User: The target is an SH3 domain-containing protein from Streptomyces, and the sequence may be one domain of it. The binder is a 65-residue minibinder.
Target: MRMRAKVVTTIAAGLLAAAGMSAPTAAAVGQDTRAPASGQTVTNTWVYTWTSANIRSCASTQCSINYTVPANYELSAICWAHGQWVSQNGVSHDKWVLLGSGSSWIWGGLLKGNQTGNVPNQC
Starting binder: EEEDDDDDADDPNFDFQAVKETLVEMIESGASAEIIEDFLNVMAPKRRRKAERWLRKYLAELAAA

Backbone model:
Amino acid sequence: MRMRAKVVTTIAAGLLAAAGMSAPTAAAVGQDTRAPASGQTVTNTWVYTWTSANIRSCASTQCSINYTVPANYELSAICWAHGQWVSQNGVSHDKWVLLGSGSSWIWGGLLKGNQTGNVPNQC
Amino acid sequence: EEEDDDDDADDPNFDFQAVKETLVEMIESGASAEIIEDFLNVMAPKRRRKAERWLRKYLAELAAA
């Protein structure tokens, strides 16, 4: 009836961390007064919507919408690619912009500036 | 009006109220953590930190309800 798993050794460390839950895990999180990190190292092109815009899971209006952003909204962008041809608001092209997460897309016709929101690099 | 002394609150390119509403909708619809991270990762670092702080508070309020 004593079932000994070889992982018993984690008891001391794990329990102390859990007993630390009696303590200040939230306090440690609340101490984000440590010096603000010097800005992020990721540098992307910034694009701005001119209208409310769906942010999609791929470069097509048939891809699921991950979320929607309002007009005049700042987004980090990496590169542009050809995707579904879209004709909307007097603009017609197939250039889509990959956003800074690396996982979501916006049609370039929804961005201020040129067909790619002034993103220079093609993916 | 004294609670609106944050310059970012008046930034025409950053509507924090819209950010909060979007985060709430994503959480209520059951959006994956990956999708929420995607939304946060397309913001400037200062704005992402503000959104993450608000999101943490919001999630704590939900857990207490």
What does the binder sit on?

Expert: Mostly a patch of strands and loops. Target residues Asn66 to Glu74 give it aromatic and nonpolar surface, especially Tyr67, Pro70 and Tyr73. The loop from Gly100 to Ser103, with Ser104 beside it, is small and polar. Trp46, Tyr48 and Leu75 lie at the edges. The binder is three helices, and its second helix carries Asp38 and Phe39 into the middle of this patch. Both the structures and the effects of the swaps are computed, from models and interface scores; none of it is measured, and whether any design really binds is unknown.

User: Take the starting design as the current lead. What about a mutant with p.Asn13Thr and p.Phe14Lys, both in the loop before helix 1?

Expert: Asn13 rests against target Tyr48, and its backbone hydrogen-bonds with the backbone of Glu74. Phe14 only grazes Asn72. Computed binding stays level, so the current lead is unchanged. Neither Thr13 nor Lys14 keeps a lasting contact, and the binder shifts a little. Perhaps this loop adds little to the predicted interface.

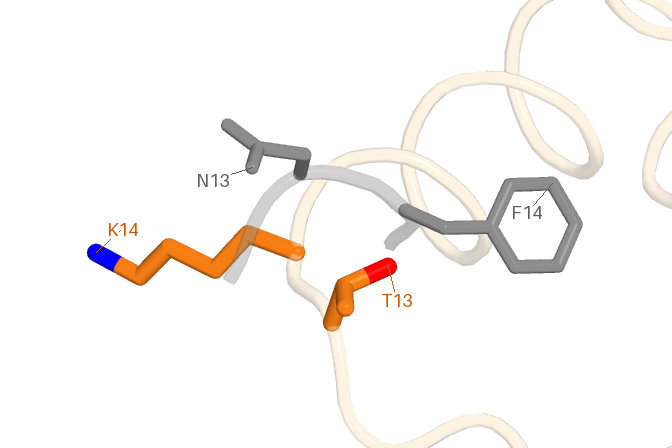
Close-up of p.Asn13Thr and p.Phe14Lys, with the old side chains gray and the new ones orange; target residues would be blue, but none is close enough to be drawn. Each close-up shows one of several predicted models, with close polar atoms joined by dashes; the text counts only contacts that most of the models share.

User: Next, p.Pro12His together with p.Ala44Phe?

Expert: Pro12 makes only a marginal contact with Asn72. Ala44, in the loop between helices 2 and 3, sits against target Trp46. Computed binding goes down, and the current lead stays. Phe44 still meets Trp46, but His12 touches nothing lastingly and Asn13 loses Tyr48. An extra aromatic ring at 44 may be hard to fit without disturbing its surroundings, though the two swaps can't be told apart here.

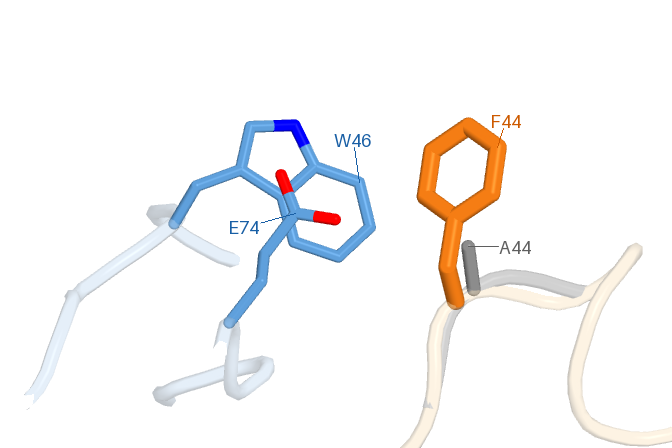
Close-up of p.Ala44Phe, with target residues Trp46 and Glu74 drawn.

User: And p.Phe14Gln with p.Asp38Tyr?

Expert: Phe14 is the residue that grazes Asn72. Asp38, on helix 2, hydrogen-bonds to target Tyr67, Ser101 and Ser104. Computed binding goes down sharply, so this mutant is dropped. The model no longer places the binder reliably, which means there are no new contacts to read. A likely reason is that bulky Tyr38 can't replace a small, charged side chain among those polar partners, but Gln14 came along too.

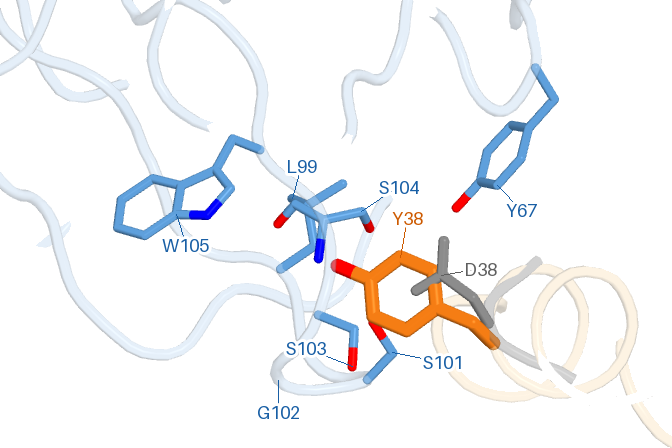
Close-up of p.Asp38Tyr laid onto the earlier design's pose, with target residues including Tyr67, Ser101 and Ser104 drawn.

User: What does p.Ala44Arg do on its own?

Expert: Ala44 offers just its small contact with Trp46, and target Glu74 is nearby. Computed binding goes up, and this mutant becomes the current lead. Arg44 keeps Trp46 and adds a salt bridge with Glu74. Asp38 also trades its hydrogen bond to Tyr67 for one to Asn66. Since this is a single swap, the gain belongs to it, and the new pairing of opposite charges is the probable cause.

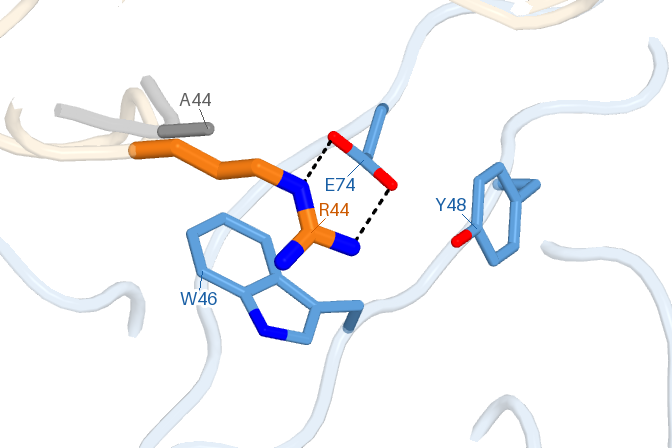
Close-up of p.Ala44Arg, with target residues Trp46, Tyr48 and Glu74 drawn.

User: Now p.Ile35Gln and p.Asp38Glu, both on helix 2?

Expert: Ile35 lies against Asn66, while Asp38 hydrogen-bonds to Asn66, Ser101 and Ser104. Computed binding falls a long way, and the current lead holds. Gln35 has no lasting contact. Glu38 stays against Ser101 but hydrogen-bonds only to Ser103. The charge at 38 is kept, so the longer side chain may simply suit this site less well; the loss of nonpolar Ile35 could matter as much.

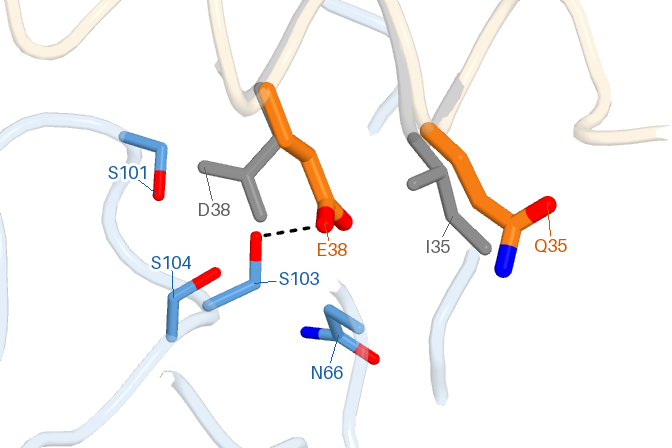
Close-up of p.Ile35Gln and p.Asp38Glu, with target residues Asn66, Ser101, Ser103 and Ser104 drawn.

User: How about p.Glu37Arg with p.Val42Thr?

Expert: Glu37 has no lasting contact. Val42 touches Leu75 and Leu99, and its backbone hydrogen-bonds with the backbone of Ser76. Computed binding goes up, and the pair joins the current lead. Thr42 keeps Leu75 and the backbone bond but gives up Leu99; Arg37 still touches nothing steadily. Elsewhere, Asp38 now hydrogen-bonds to the backbone of Ser101 and Gly102, and Thr22 reaches Tyr67. Those added contacts may explain the gain, but not which swap brings it.

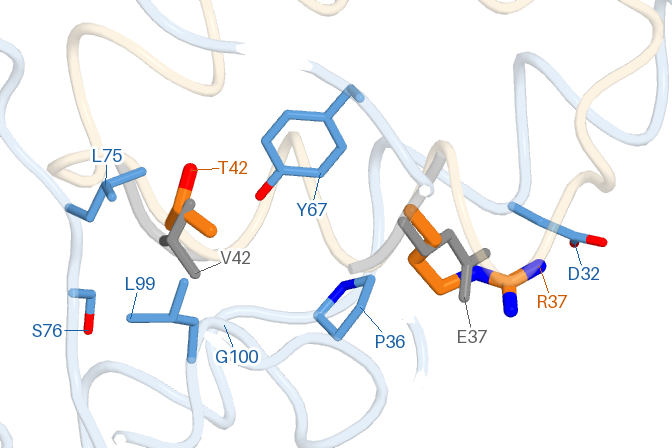
Close-up of p.Glu37Arg and p.Val42Thr, with target residues including Tyr67, Leu75, Ser76 and Leu99 drawn.

User: Then p.Asp38Leu and p.Phe39Gln?

Expert: Asp38 is now the busiest residue, with hydrogen bonds to the side chains of Ser101 and Ser104 and to the backbone from Ser101 to Ser103. Phe39 lies against Tyr67 and Tyr73. Computed binding drops steeply, and the current lead remains. Leu38 keeps only Ser101. Gln39 still touches Tyr67 and hydrogen-bonds to Tyr73, while Asn41 loses its contacts with Gly100 and Ser101. Leu38 can't make side-chain hydrogen bonds, a plausible part of the loss.

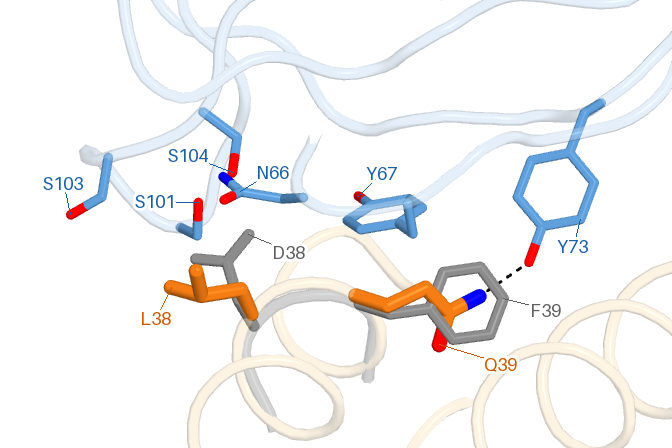
Close-up of p.Asp38Leu and p.Phe39Gln, with target residues including Tyr67, Tyr73, Ser101 and Ser104 drawn.

User: What if aromatics go in at both p.Phe39Trp and p.Thr42Trp?

Expert: Phe39 has its two tyrosines, and Thr42 has Leu75 plus the backbone bond with Ser76. Computed binding goes down by a wide margin, leaving the current lead in place. The prediction finds no trustworthy placement, so the new contacts are unknown. Size is the natural suspect, because both side chains become much larger, but the swaps aren't separated.

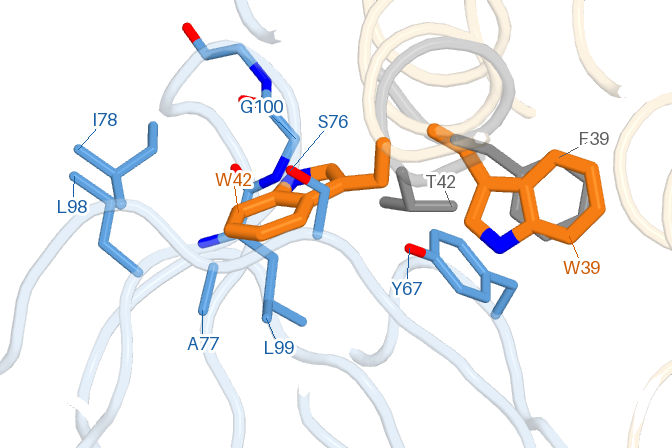
Close-up of p.Phe39Trp and p.Thr42Trp laid onto the earlier design's pose, with target residues including Tyr67, Ser76, Leu99 and Gly100 drawn.

User: And p.Val19Ile with p.Phe39Lys?

Expert: Val19, on helix 1, touches Tyr73, beside Phe39 on Tyr67 and Tyr73. Computed binding again goes down heavily, and the current lead is kept. The binder settles in a different pose. Ile19 makes only slight contact with Tyr73, while Lys39 stays on Tyr67 and hydrogen-bonds to Tyr73. Trading a nonpolar ring for a charged chain probably weakens the packing between the tyrosines, though Ile19 may contribute.

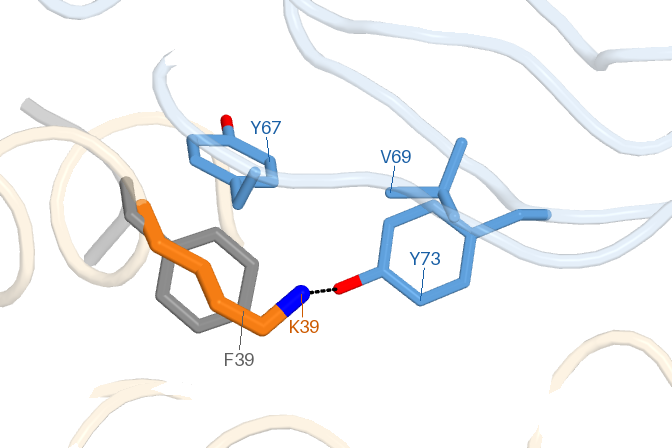
Close-up of p.Phe39Lys, with target residues Tyr67, Val69 and Tyr73 drawn.

User: Next, p.Glu34Asn and p.Arg48Thr?

Expert: Glu34 hydrogen-bonds to Ser103, and Arg48 has no lasting contact. Computed binding holds steady, so the current lead doesn't change. Asn34 keeps the bond to Ser103, which fits its being polar too. The binder shifts: Ile27, Ile36 and Leu59 gain contacts with Ile11 or Leu15 on the target's N-terminal helix, and Val19 loses Tyr73.

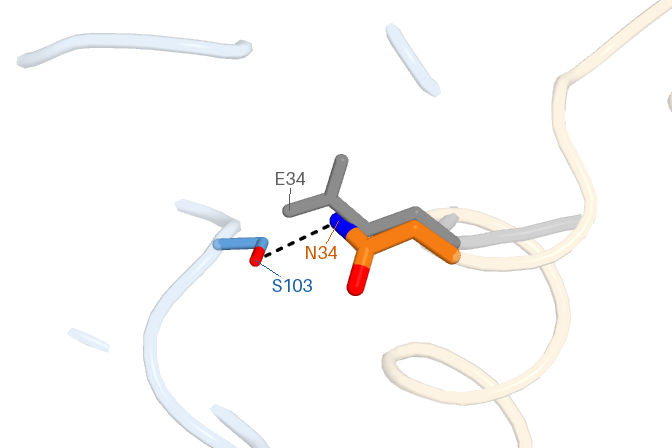
Close-up of p.Glu34Asn, with target residue Ser103 drawn.

User: Does p.Arg37Gln alone change anything?

Expert: Arg37 has no steady partner on the target. Computed binding is essentially unchanged, and the current lead stays with Arg37. Gln37 finds no partner either, so the positive charge seems to matter little here.

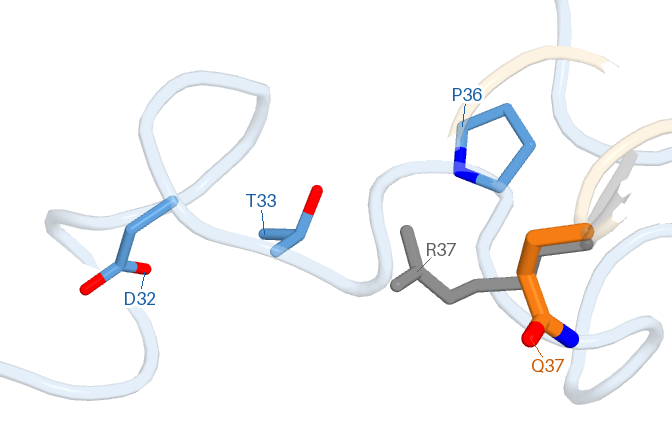
Close-up of p.Arg37Gln, with target residues Asp32, Thr33 and Pro36 drawn.

User: What about p.Glu1Gln with p.Glu21Arg?

Expert: Neither glutamate touches the target lastingly. Computed binding goes up, and this mutant becomes the current lead. Gln1 and Arg21 make no steady contacts either, and the pose shifts a little. Both swaps remove negative charge from the binder, but the contacts don't explain the gain.

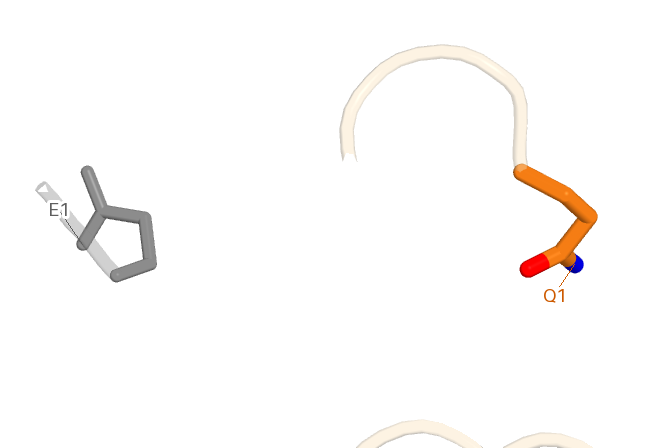
Close-up of p.Glu1Gln, with no target residue close enough to be drawn.

User: Then p.Thr22Ile and p.Ser29Arg, both on helix 1?

Expert: Thr22 touches Tyr67 and hydrogen-bonds to the backbone of Thr68. Ser29 has no steady contact. Computed binding goes up, and the current lead now carries both swaps. Ile22 gives up the hydrogen bond but lies on Tyr67 and Val69, and Arg29 hydrogen-bonds to the backbone of Asn66. More nonpolar contact and a new polar one could each help; their shares are unknown.

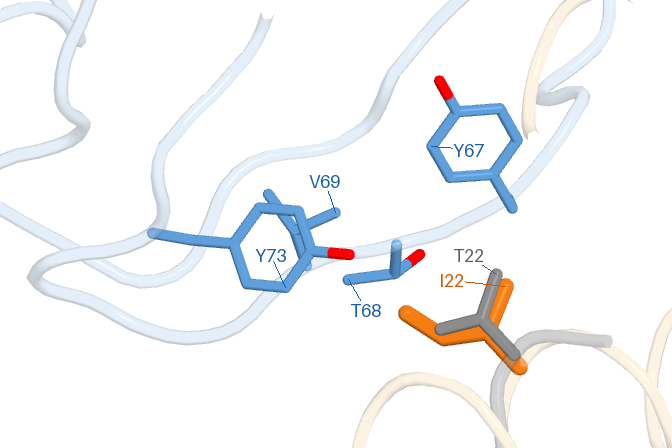
Close-up of p.Thr22Ile, with target residues Tyr67, Thr68, Val69 and Tyr73 drawn.

User: And p.Asp15Arg with p.Glu52Asp?

Expert: Asp15 brushes Pro70, while Glu52 touches nothing steadily. Computed binding doesn't move, and the current lead stands. Arg15 makes only faint contacts with Asn72, Tyr73 and Glu74, and Asp52 makes none. Reversing the charge at 15 wins no firm partner, which may be why little changes.

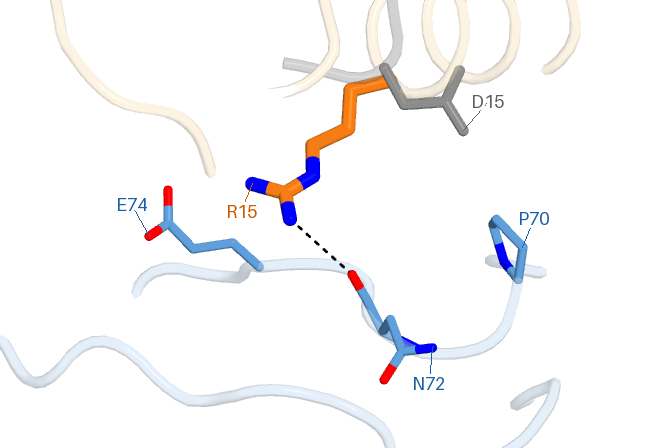
Close-up of p.Asp15Arg, with target residues Pro70, Asn72 and Glu74 drawn.

User: How does p.Ile22Leu fare with p.Arg37Asn?

Expert: Ile22 rests on Tyr67 and Val69, and Arg37 has a faint contact with Ser101. Computed binding goes down, so the current lead keeps Ile22 and Arg37. Leu22 only skims Thr68, Val69 and Pro70, while Asn37 moves onto Leu15. Glu34 loses Ser103, and Asp38 loses its bond to the backbone of Ser101. Leucine's different shape may fit less well, but the paired swap leaves that open.

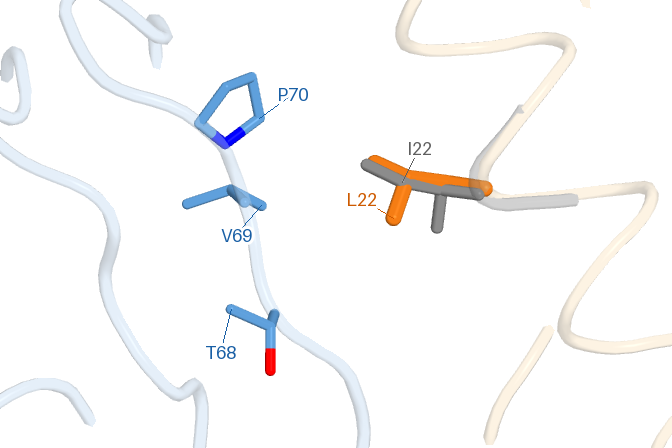
Close-up of p.Ile22Leu, with target residues Thr68, Val69 and Pro70 drawn.

User: And p.Ile35Leu with p.Arg47His?

Expert: Ile35 touches Asn66, and Arg47 forms a salt bridge with Glu74. Computed binding stays where it is, and the current lead is retained. Leu35 keeps Asn66, as a similar nonpolar side chain might. His47 loses the salt bridge, but Asn13 gains Glu74 and Asp15 gains Tyr73, which may offset that.

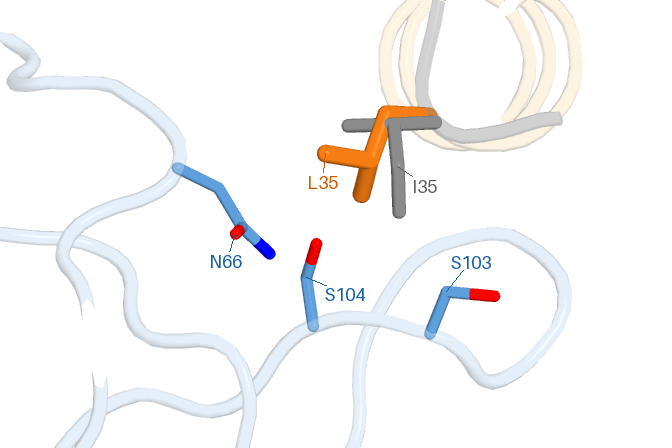
Close-up of p.Ile35Leu, with target residues Asn66, Ser103 and Ser104 drawn.

User: Which design comes out on top overall?

Expert: The mutant that brought in Ile22 and Arg29. Relative to the start it carries p.Glu1Gln, p.Glu21Arg, p.Thr22Ile, p.Ser29Arg, p.Glu37Arg, p.Val42Thr and p.Ala44Arg, and its computed binding is up by a large margin.
Final binder: QEEDDDDDADDPNFDFQAVKRILVEMIERGASAEIIRDFLNTMRPKRRRKAERWLRKYLAELAAA

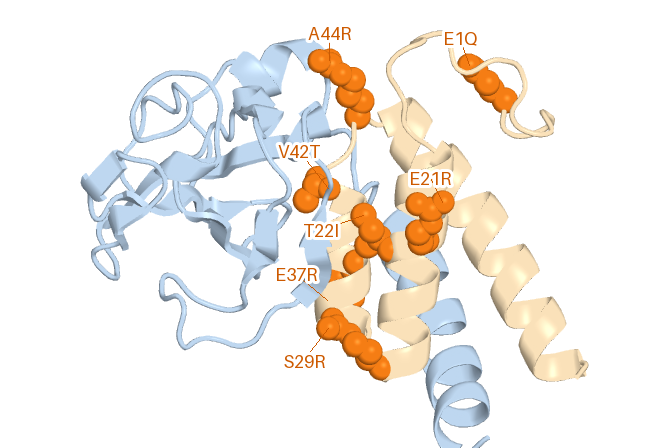
The whole final complex, with the target pale blue, the binder pale orange, and the side chains that differ from the start shown as orange spheres.

User: So what does this target want from a binder?

Expert: The predictions favor a compact acid at 38, facing the target's serine-rich loop. Asp38 makes many hydrogen bonds there, and Tyr, Glu and Leu all come with large losses, though always beside another swap. They also favor Phe39 on Tyr67; Gln, Trp and Lys fare badly, again never alone.

Around that center, nonpolar side chains suit 22 and 35. Ile22 looks better than Leu22, while Ile35 and Leu35 seem interchangeable; both readings come from paired swaps. Ala18 on Pro70 and Met26 on Tyr67 fit the same pattern but are untested.

At the edge, Arg44 is the clearest lesson: by itself it raises computed binding, alongside a salt bridge to Glu74. Thr42 and Arg29 belong to gains they share with other swaps. Positions 13, 15, 34 and 47 look tolerant of the swaps tried.

What to avoid, then, is losing the acid at 38, replacing Phe39, or crowding the loop at 42 and 44 with large aromatics, with the caution that those aromatics were never tried alone.